User: An exposed tryptophan stands out on a strand of my target, a PKD domain-containing protein from Methanosarcina.

Target sequence: SSTKQNPTHKYSKAGKYTVTLKVTNAAGSNTVTKSNYITVTGTSQAPVADFWGWPLSGKAPLKVTFTETSKGSPTSWKWDFGDGKSSTEKSPTHTYSAARTYTVKLTATNAAGSSTKTKWNYIKVAK

Starting nanobody: QVQLVESGGGLVQAGGSLRLSCTASGRTSGISEYAWFRQAPGKEREFLATVEVVDGNTYYMDSVKGRFTISRDKGKNTVYLQMDSLKPEDTAVYYCTAFDSGEFGQQYWGQGTQVTVSS

In silico complex, binder last:
Amino acid sequence: SSTKQNPTHKYSKAGKYTVTLKVTNAAGSNTVTKSNYITVTGTSQAPVADFWGWPLSGKAPLKVTFTETSKGSPTSWKWDFGDGKSSTEKSPTHTYSAARTYTVKLTATNAAGSSTKTKWNYIKVAK
Amino acid sequence: QVQLVESGGGLVQAGGSLRLSCTASGRTSGISEYAWFRQAPGKEREFLATVEVVDGNTYYMDSVKGRFTISRDKGKNTVYLQMDSLKPEDTAVYYCTAFDSGEFGQQYWGQGTQVTVSS
């Protein structure tokens, strides 16, 4: 195992003290930075999901382009568009057909884990 | 047909401020939303902020929230992007965009204005 590095390792929830980690994302890239903060080199860390869509409002049917901007080199994505439909594309285009306000979620995953970003009442579709 | 013309770009020192303007002309009555995007050399175009025409609601990406402010001059079809606390990483061509939510849903883009932030 990659033992806990001193003082940390496996993520170590770093916050614990001082950590030195190595990121193992699907891309495999690594970077070392450490200094009283949580940045690590090559240590696995779950992604930090994030995204945007545009346009955010308009008449039905509304076609919205979503672009993920997650950190942590995700290797897979799962979108919940809030209308009962989903996608696993990295940056999908989705069309909303009913007039209502939709909450959108993106779950981004890499070898270390997953995180979900929720944007409440994000897309507003009018008749 | 809608035309968007950006202005206000230029060279500024890190920590400084710029205000970009975008004037919309033509058949603007169907525009429901304005937005600003930017594109740095060799990078993908990046969404920054948007403002809804009717309700004035705004949304900002985390990378610019607190530093950039999008606003409109009601009645003049002009959209602004106030950019404060600029960093070298903000260097890019900035584009004004508009979405017409009419029957066909149409996006319009300006030609862009260059912003260069020196350290």
């Amino acid at each position: 195992s990659s033992t806990k590095q001193n003082p940390t390792h496996k993520y170590s929830k770093a916050g614990k003290y001082t950590v030195t980690l190595k990121v193992t994302n699907a891309a495999g890239s690594n970077t070392v930075t450490k200094s009283n903060y949580i940045t690590v080199t090559g240590t696995s860390q779950a992604p930090v999901a994030d995204f945007w869509g545009w346009p955010l409002s308009g008449k039905a049917p509304l076609k919205v382009t979503f672009t993920e901007t997650s950190k942590g080199s995700p290797t897979s994505w799962k979108w919940d568009f809030g209308d009962g439909k989903s996608s696993t594309e990295k940056s999908p285009t989705h069309t909303y057909s009913a007039a209502r306000t939709y909450t959108v979620k993106l779950t981004a995953t890499n070898a270390a884990g997953s995180s979900t970003k929720t944007k409440w009442n994000y897309i507003k579709v009018a008749k | 047909q809608v035309q968007l013309v950006e202005s206000g770009g230029g060279l500024v020192q890190a920590g400084g401020s710029l205000r970009l303007s975008c004037t919309a002309s033509g058949r603007t009555s169907g525009i429901s939303e304005y937005a600003w995007f930017r594109q740095a050399p060799g990078k993908e175009r990046e969404f920054l902020a948007t403002v809804e025409v009717v309700d004035g609601n705004t949304y900002y990406m985390d990378s610019v929230k607190g530093r950039f402010t999008i606003s409109r001059d009601k009645g003049k079809n002009t959209v602004y992007l106030q950019m404060d606390s600029l960093k070298p990483e903000d260097t890019a061509v900035y584009y004004c965009t508009a979405f017409d939510s009419g029957e066909f849903g149409q996006q319009y883009w300006g030609q862009g204005t260059q912003v260069t932030v020196s350290s």

How do they meet?

Expert: That tryptophan, target Trp54, lies against the nanobody's CDR1, CDR3 and framework residues Phe37 and Phe47, with each chain numbered sequentially. All structures and binding changes here come from computational prediction, not measurement. The starting nanobody is our baseline.

User: What does Gln107→Phe do in CDR3, where the glutamine rests against target Trp54?

Expert: The predicted effect is negative, and no reliable pose emerges. A rigid ring may fit poorly beside the tryptophan. The baseline stands.

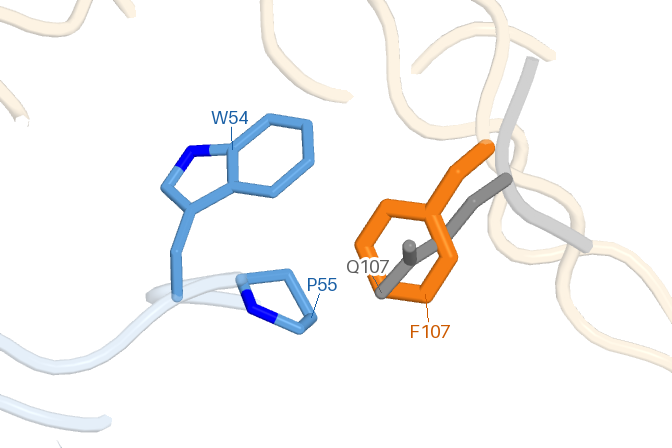
Gln107→Phe near Trp54 and Pro55, with the old side chain gray, the new one orange and target residues blue. Dashes in these pictures mark polar contacts in a single prediction; the description keeps to bonds found in a majority of the models.

User: And Glu33→Leu with Ala35→Ile, in CDR1? Glu33 hydrogen-bonds to target Trp54, Leu56 and Ser57, while Ala35 touches Trp54.

Expert: This design is predicted to bind worse, with its placement uncertain. Lost hydrogen bonds or added bulk could be responsible.

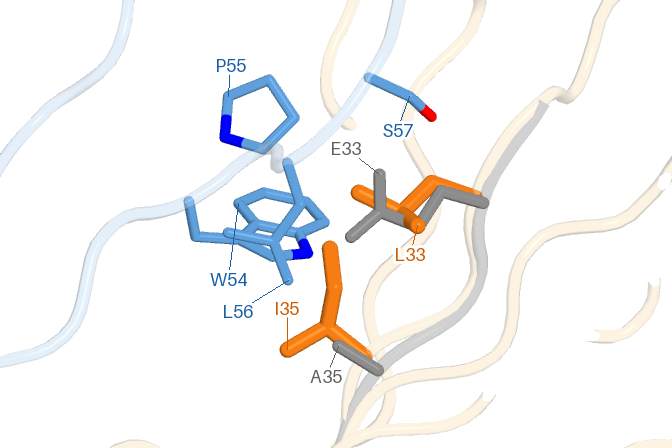
Glu33→Leu and Ala35→Ile overlaid on the baseline pose, near target residues Trp54 through Ser57.

User: Thr50 in CDR2 contacts target Leu56, and Ser101 in CDR3 contacts target Gly58. What about Thr50→Gly plus Ser101→Asn?

Expert: The predicted effect is negative. No dependable pose explains it, though glycine gives up the side chain that met Leu56.

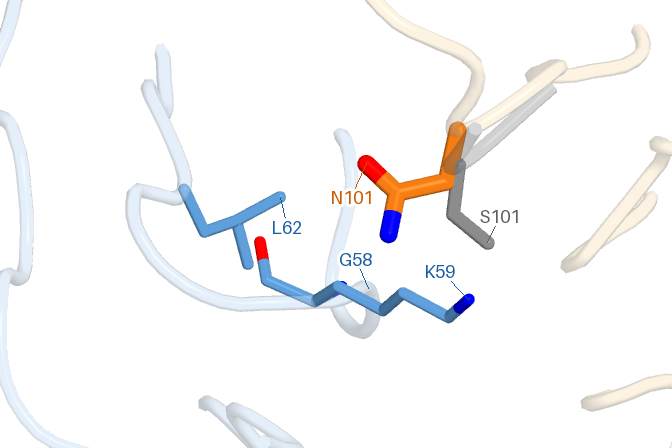
Ser101→Asn near target Gly58, Lys59 and Leu62.

User: What if Glu33→Lys and Thr50→Leu replace two neighbors of target Leu56?

Expert: They are predicted to bind worse, and the pose is unresolved. Lysine cannot accept hydrogen bonds as glutamate does, but leucine may share the blame.

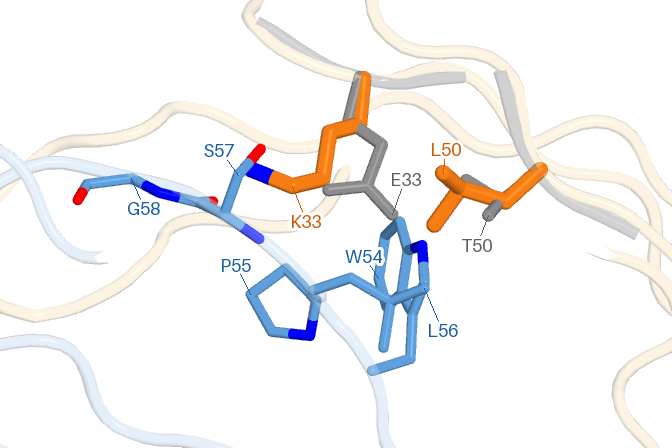
Glu33→Lys and Thr50→Leu overlaid on the baseline pose, near target residues Trp54 through Gly58.

User: In CDR2, Glu52 forms a salt bridge with target Lys124. Tyr59 touches target Leu56 and Tyr122 and hydrogen-bonds to Lys119. How do Glu52→Phe and Tyr59→Val fare?

Expert: The pair is predicted to bind better and becomes the baseline. Phe52 lies against target Leu56 and Ser57, Val59 keeps only Leu56, and binder Glu33 now packs against Trp54. Covering the leucine with nonpolar groups may outweigh exposed polar bonds, though neither substitution earns separate credit.

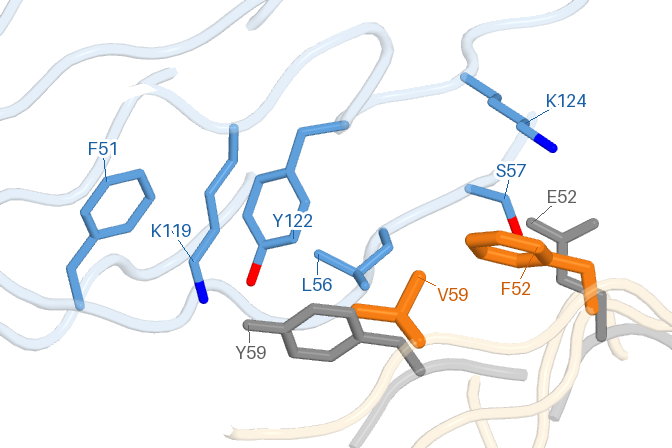
Glu52→Phe and Tyr59→Val near target Leu56, Ser57, Lys119, Tyr122 and Lys124.

User: Ala98 in CDR3 only grazes target Trp54. What happens with Ala98→Pro?

Expert: The predicted effect is positive, so proline joins the baseline. It too hardly reaches Trp54, but binder Ser32 gains a hydrogen bond to target Ser57, and binder Gln107 one to Trp54. The benefit is probably indirect, perhaps through loop shape.

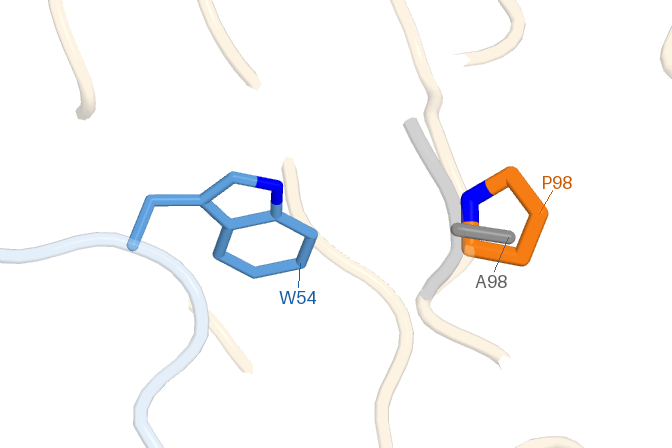
Ala98→Pro beside target Trp54.

User: And Phe99→Tyr, where the CDR3 ring meets target Trp54, Pro55 and Leu62?

Expert: Tyrosine is predicted to bind better and is carried forward. It touches the same residues, so the contacts leave the gain unexplained.

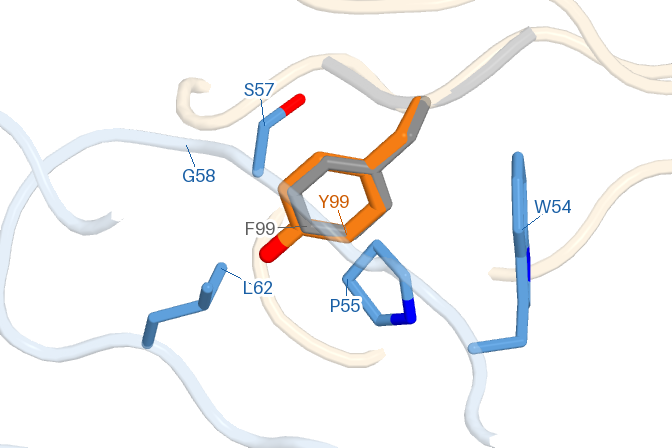
Phe99→Tyr near target Trp54, Pro55 and Leu62.

User: Ala35 sits against target Trp54, and Ser101 now hydrogen-bonds to the backbone of target Lys59. What about Ala35→Trp with Ser101→Gln?

Expert: The predicted effect is strongly negative, leaving no trustworthy pose. Tryptophan may overfill the alanine's space, although glutamine could also contribute.

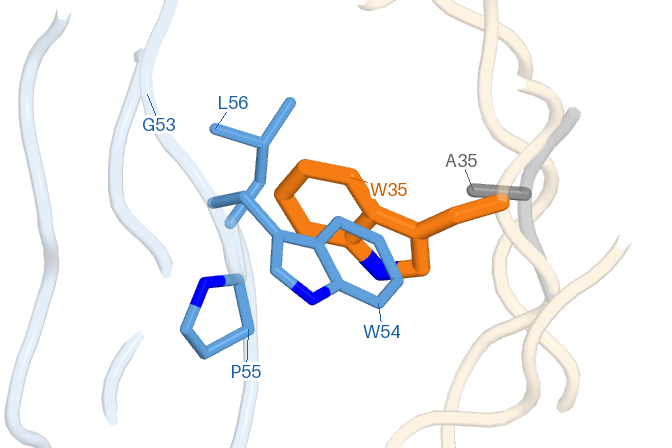
Ala35→Trp overlaid on the baseline pose, near target residues Gly53 through Leu56.

User: How about Glu33→Gln with Phe52→Lys? Both old residues contact target Leu56 and Ser57, and Phe52 now reaches Lys124.

Expert: This design is predicted to bind far worse, with no clear placement. Glutamine removes a charge that may strengthen the hydrogen bonds, and the new lysine could repel target Lys124.

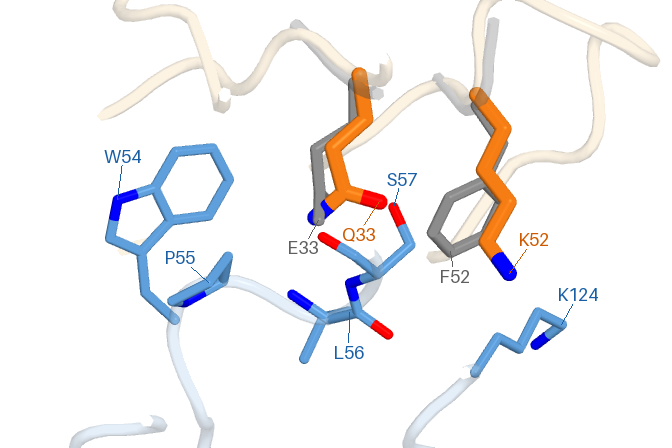
Glu33→Gln and Phe52→Lys overlaid on the baseline pose, near target Leu56, Ser57 and Lys124.

User: In CDR3, Ser101 meets target Lys59 and Phe104 leans on target Lys63. What do Ser101→Asp and Phe104→Asn give?

Expert: A large negative predicted effect. Asp101 keeps the backbone hydrogen bond to Lys59 and touches Gly58, while Asn104 has no lasting target contact. Losing the ring may be the cost, but the aspartate cannot be ruled out.

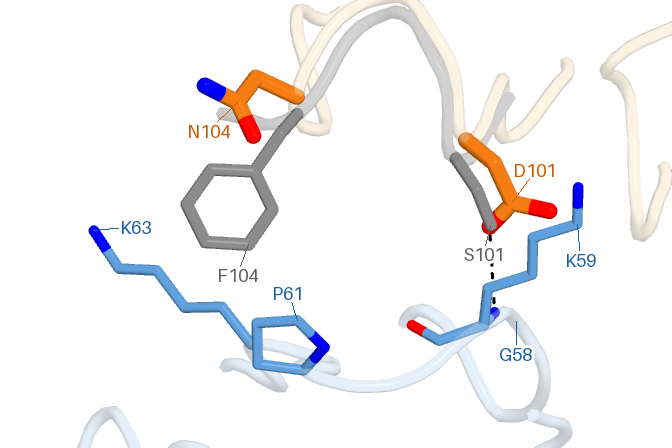
Ser101→Asp and Phe104→Asn near target Gly58, Lys59 and Lys63.

User: What about Ala35→Val alone, against target Trp54?

Expert: It is predicted to bind much worse, and the pose becomes uncertain. With nothing else changed, this suggests that even a small branched side chain crowds the tryptophan.

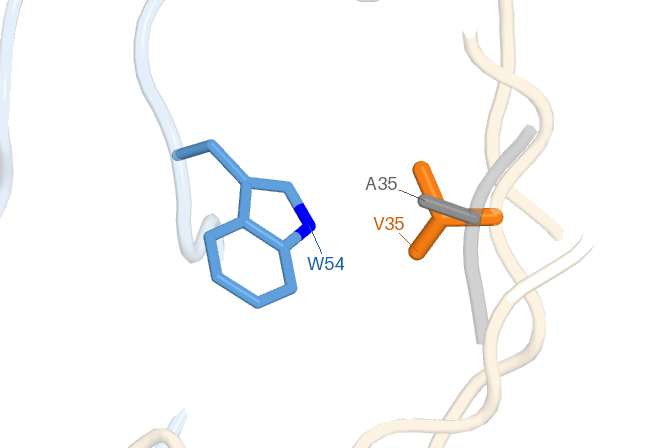
Ala35→Val beside target Trp54.

User: Pro98 skims target Trp54, and Gln107 hydrogen-bonds to it. How do Pro98→Phe and Gln107→Tyr do?

Expert: Their predicted effect is sharply negative. Phe98 scarcely touches the target, and Tyr107 packs against Trp54 and Pro55 without the hydrogen bond. Binder Ser32 and Ser101 also lose their bonds to target Ser57 and Lys59, so the rings may displace the loops.

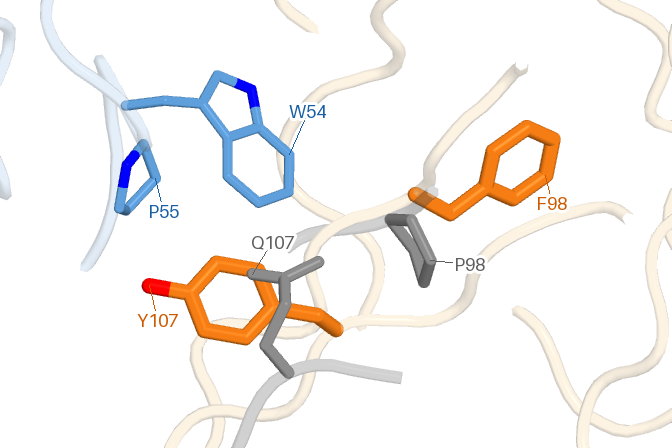
Pro98→Phe and Gln107→Tyr near target Trp54 and Pro55.

User: And Pro98→Ala with Gln107→Thr, at those same positions by target Trp54?

Expert: This combination is predicted to bind better, making it the baseline. Thr107 both hydrogen-bonds to Trp54 and packs against it, Ala98 stays marginal, and binder Ser101 shifts its packing from target Lys59 to Gly58. Threonine's compact, polar side chain plausibly suits the tryptophan, and proline is dispensable alongside it.

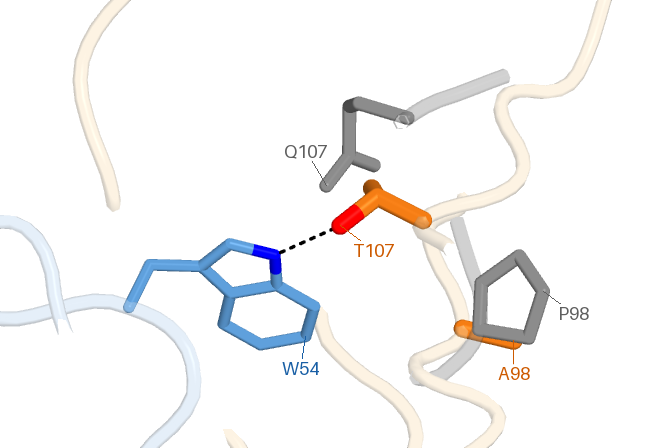
Pro98→Ala and Gln107→Thr beside target Trp54.

User: What does Ala98→Val do, given the alanine's faint contact with target Trp54?

Expert: The predicted effect is neutral, so alanine stays. Valine also just brushes Trp54, which may explain the tolerance. A salt bridge appears between binder Asp55 and target Lys124, without evident benefit.

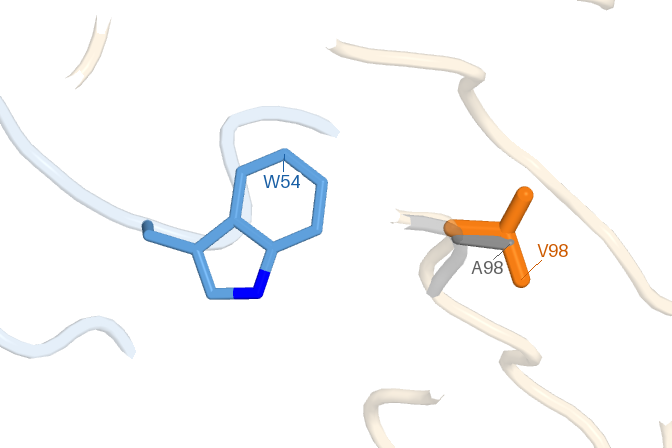
Ala98→Val beside target Trp54.

User: And Thr107→Ile, where threonine packs against and hydrogen-bonds to target Trp54?

Expert: Isoleucine is predicted to bind far worse. It keeps the packing but loses the hydrogen bond, suggesting that the hydroxyl matters. Binder Glu33 gains a bond to Trp54, but Ser32 loses target Ser57 and Phe52 loses target Lys124.

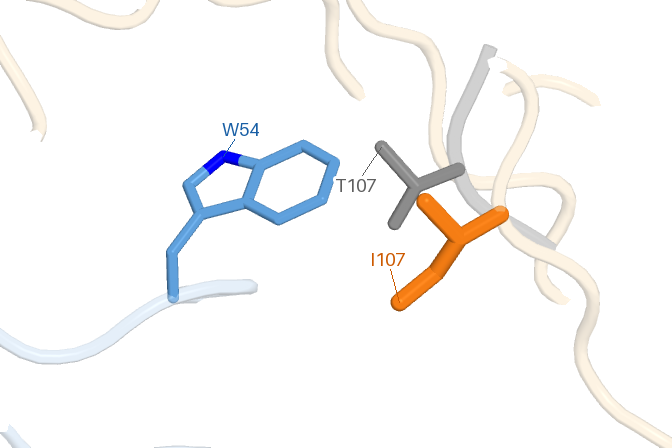
Thr107→Ile beside target Trp54.

User: Ala35 touches target Trp54, and Phe52 spans target Leu56, Ser57 and Lys124. What about Ala35→Ile with Phe52→Met?

Expert: The predicted effect is heavily negative. Ile35 still meets Trp54, but Met52 misses Leu56. Binder Thr50 and Trp109 pick up contacts, while Ser32 leaves target Ser57 and Glu33 stops packing against Trp54. Crowding at 35 would fit the valine result, though methionine may contribute.

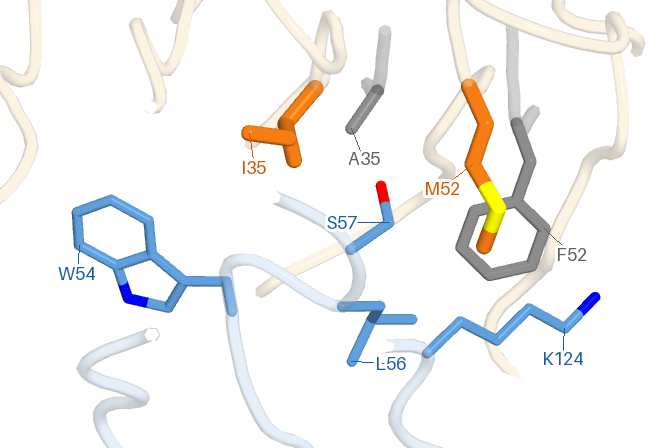
Ala35→Ile and Phe52→Met near target Trp54, Leu56, Ser57 and Lys124.

User: Which design comes out best, and what does this target want?

Expert: The baseline carrying Glu52→Phe, Tyr59→Val, Phe99→Tyr and Gln107→Thr is predicted to bind far better than the start, with a confidently modelled interface.

Its sequence: QVQLVESGGGLVQAGGSLRLSCTASGRTSGISEYAWFRQAPGKEREFLATVFVVDGNTVYMDSVKGRFTISRDKGKNTVYLQMDSLKPEDTAVYYCTAYDSGEFGQTYWGQGTQVTVSS

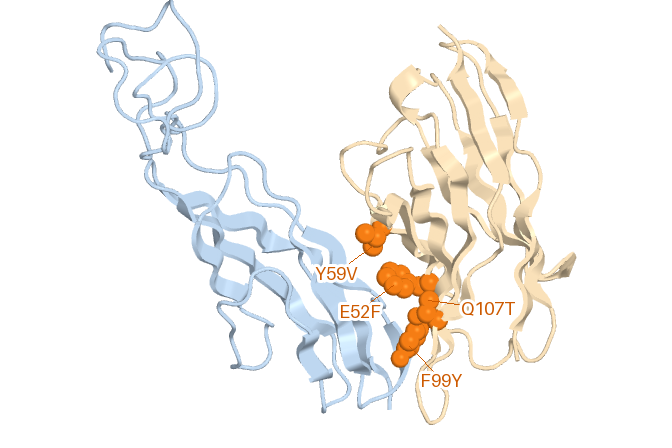
The whole final complex, with the target pale blue, the binder pale orange and side chains differing from the start as orange spheres.

The predictions favor enclosing target Trp54 with a small binder residue at 35, tyrosine at 99 and a compact hydrogen-bonding threonine at 107. Framework Phe37, Phe47 and Met61 cover target Trp52, although no substitution tests them. Along the target's Leu56 and Ser57, the favored arrangement pairs nonpolar Phe52 and Val59 with hydrogen bonds from Ser32 and Glu33. Binder position 98 accepts alanine or valine.

The predictions argue against enlarging Ala35 or putting phenylalanine, tyrosine or isoleucine at 107. Replacing Glu33, Phe52, Ser101 or Phe104 also looks unfavorable, though that evidence comes only from paired substitutions.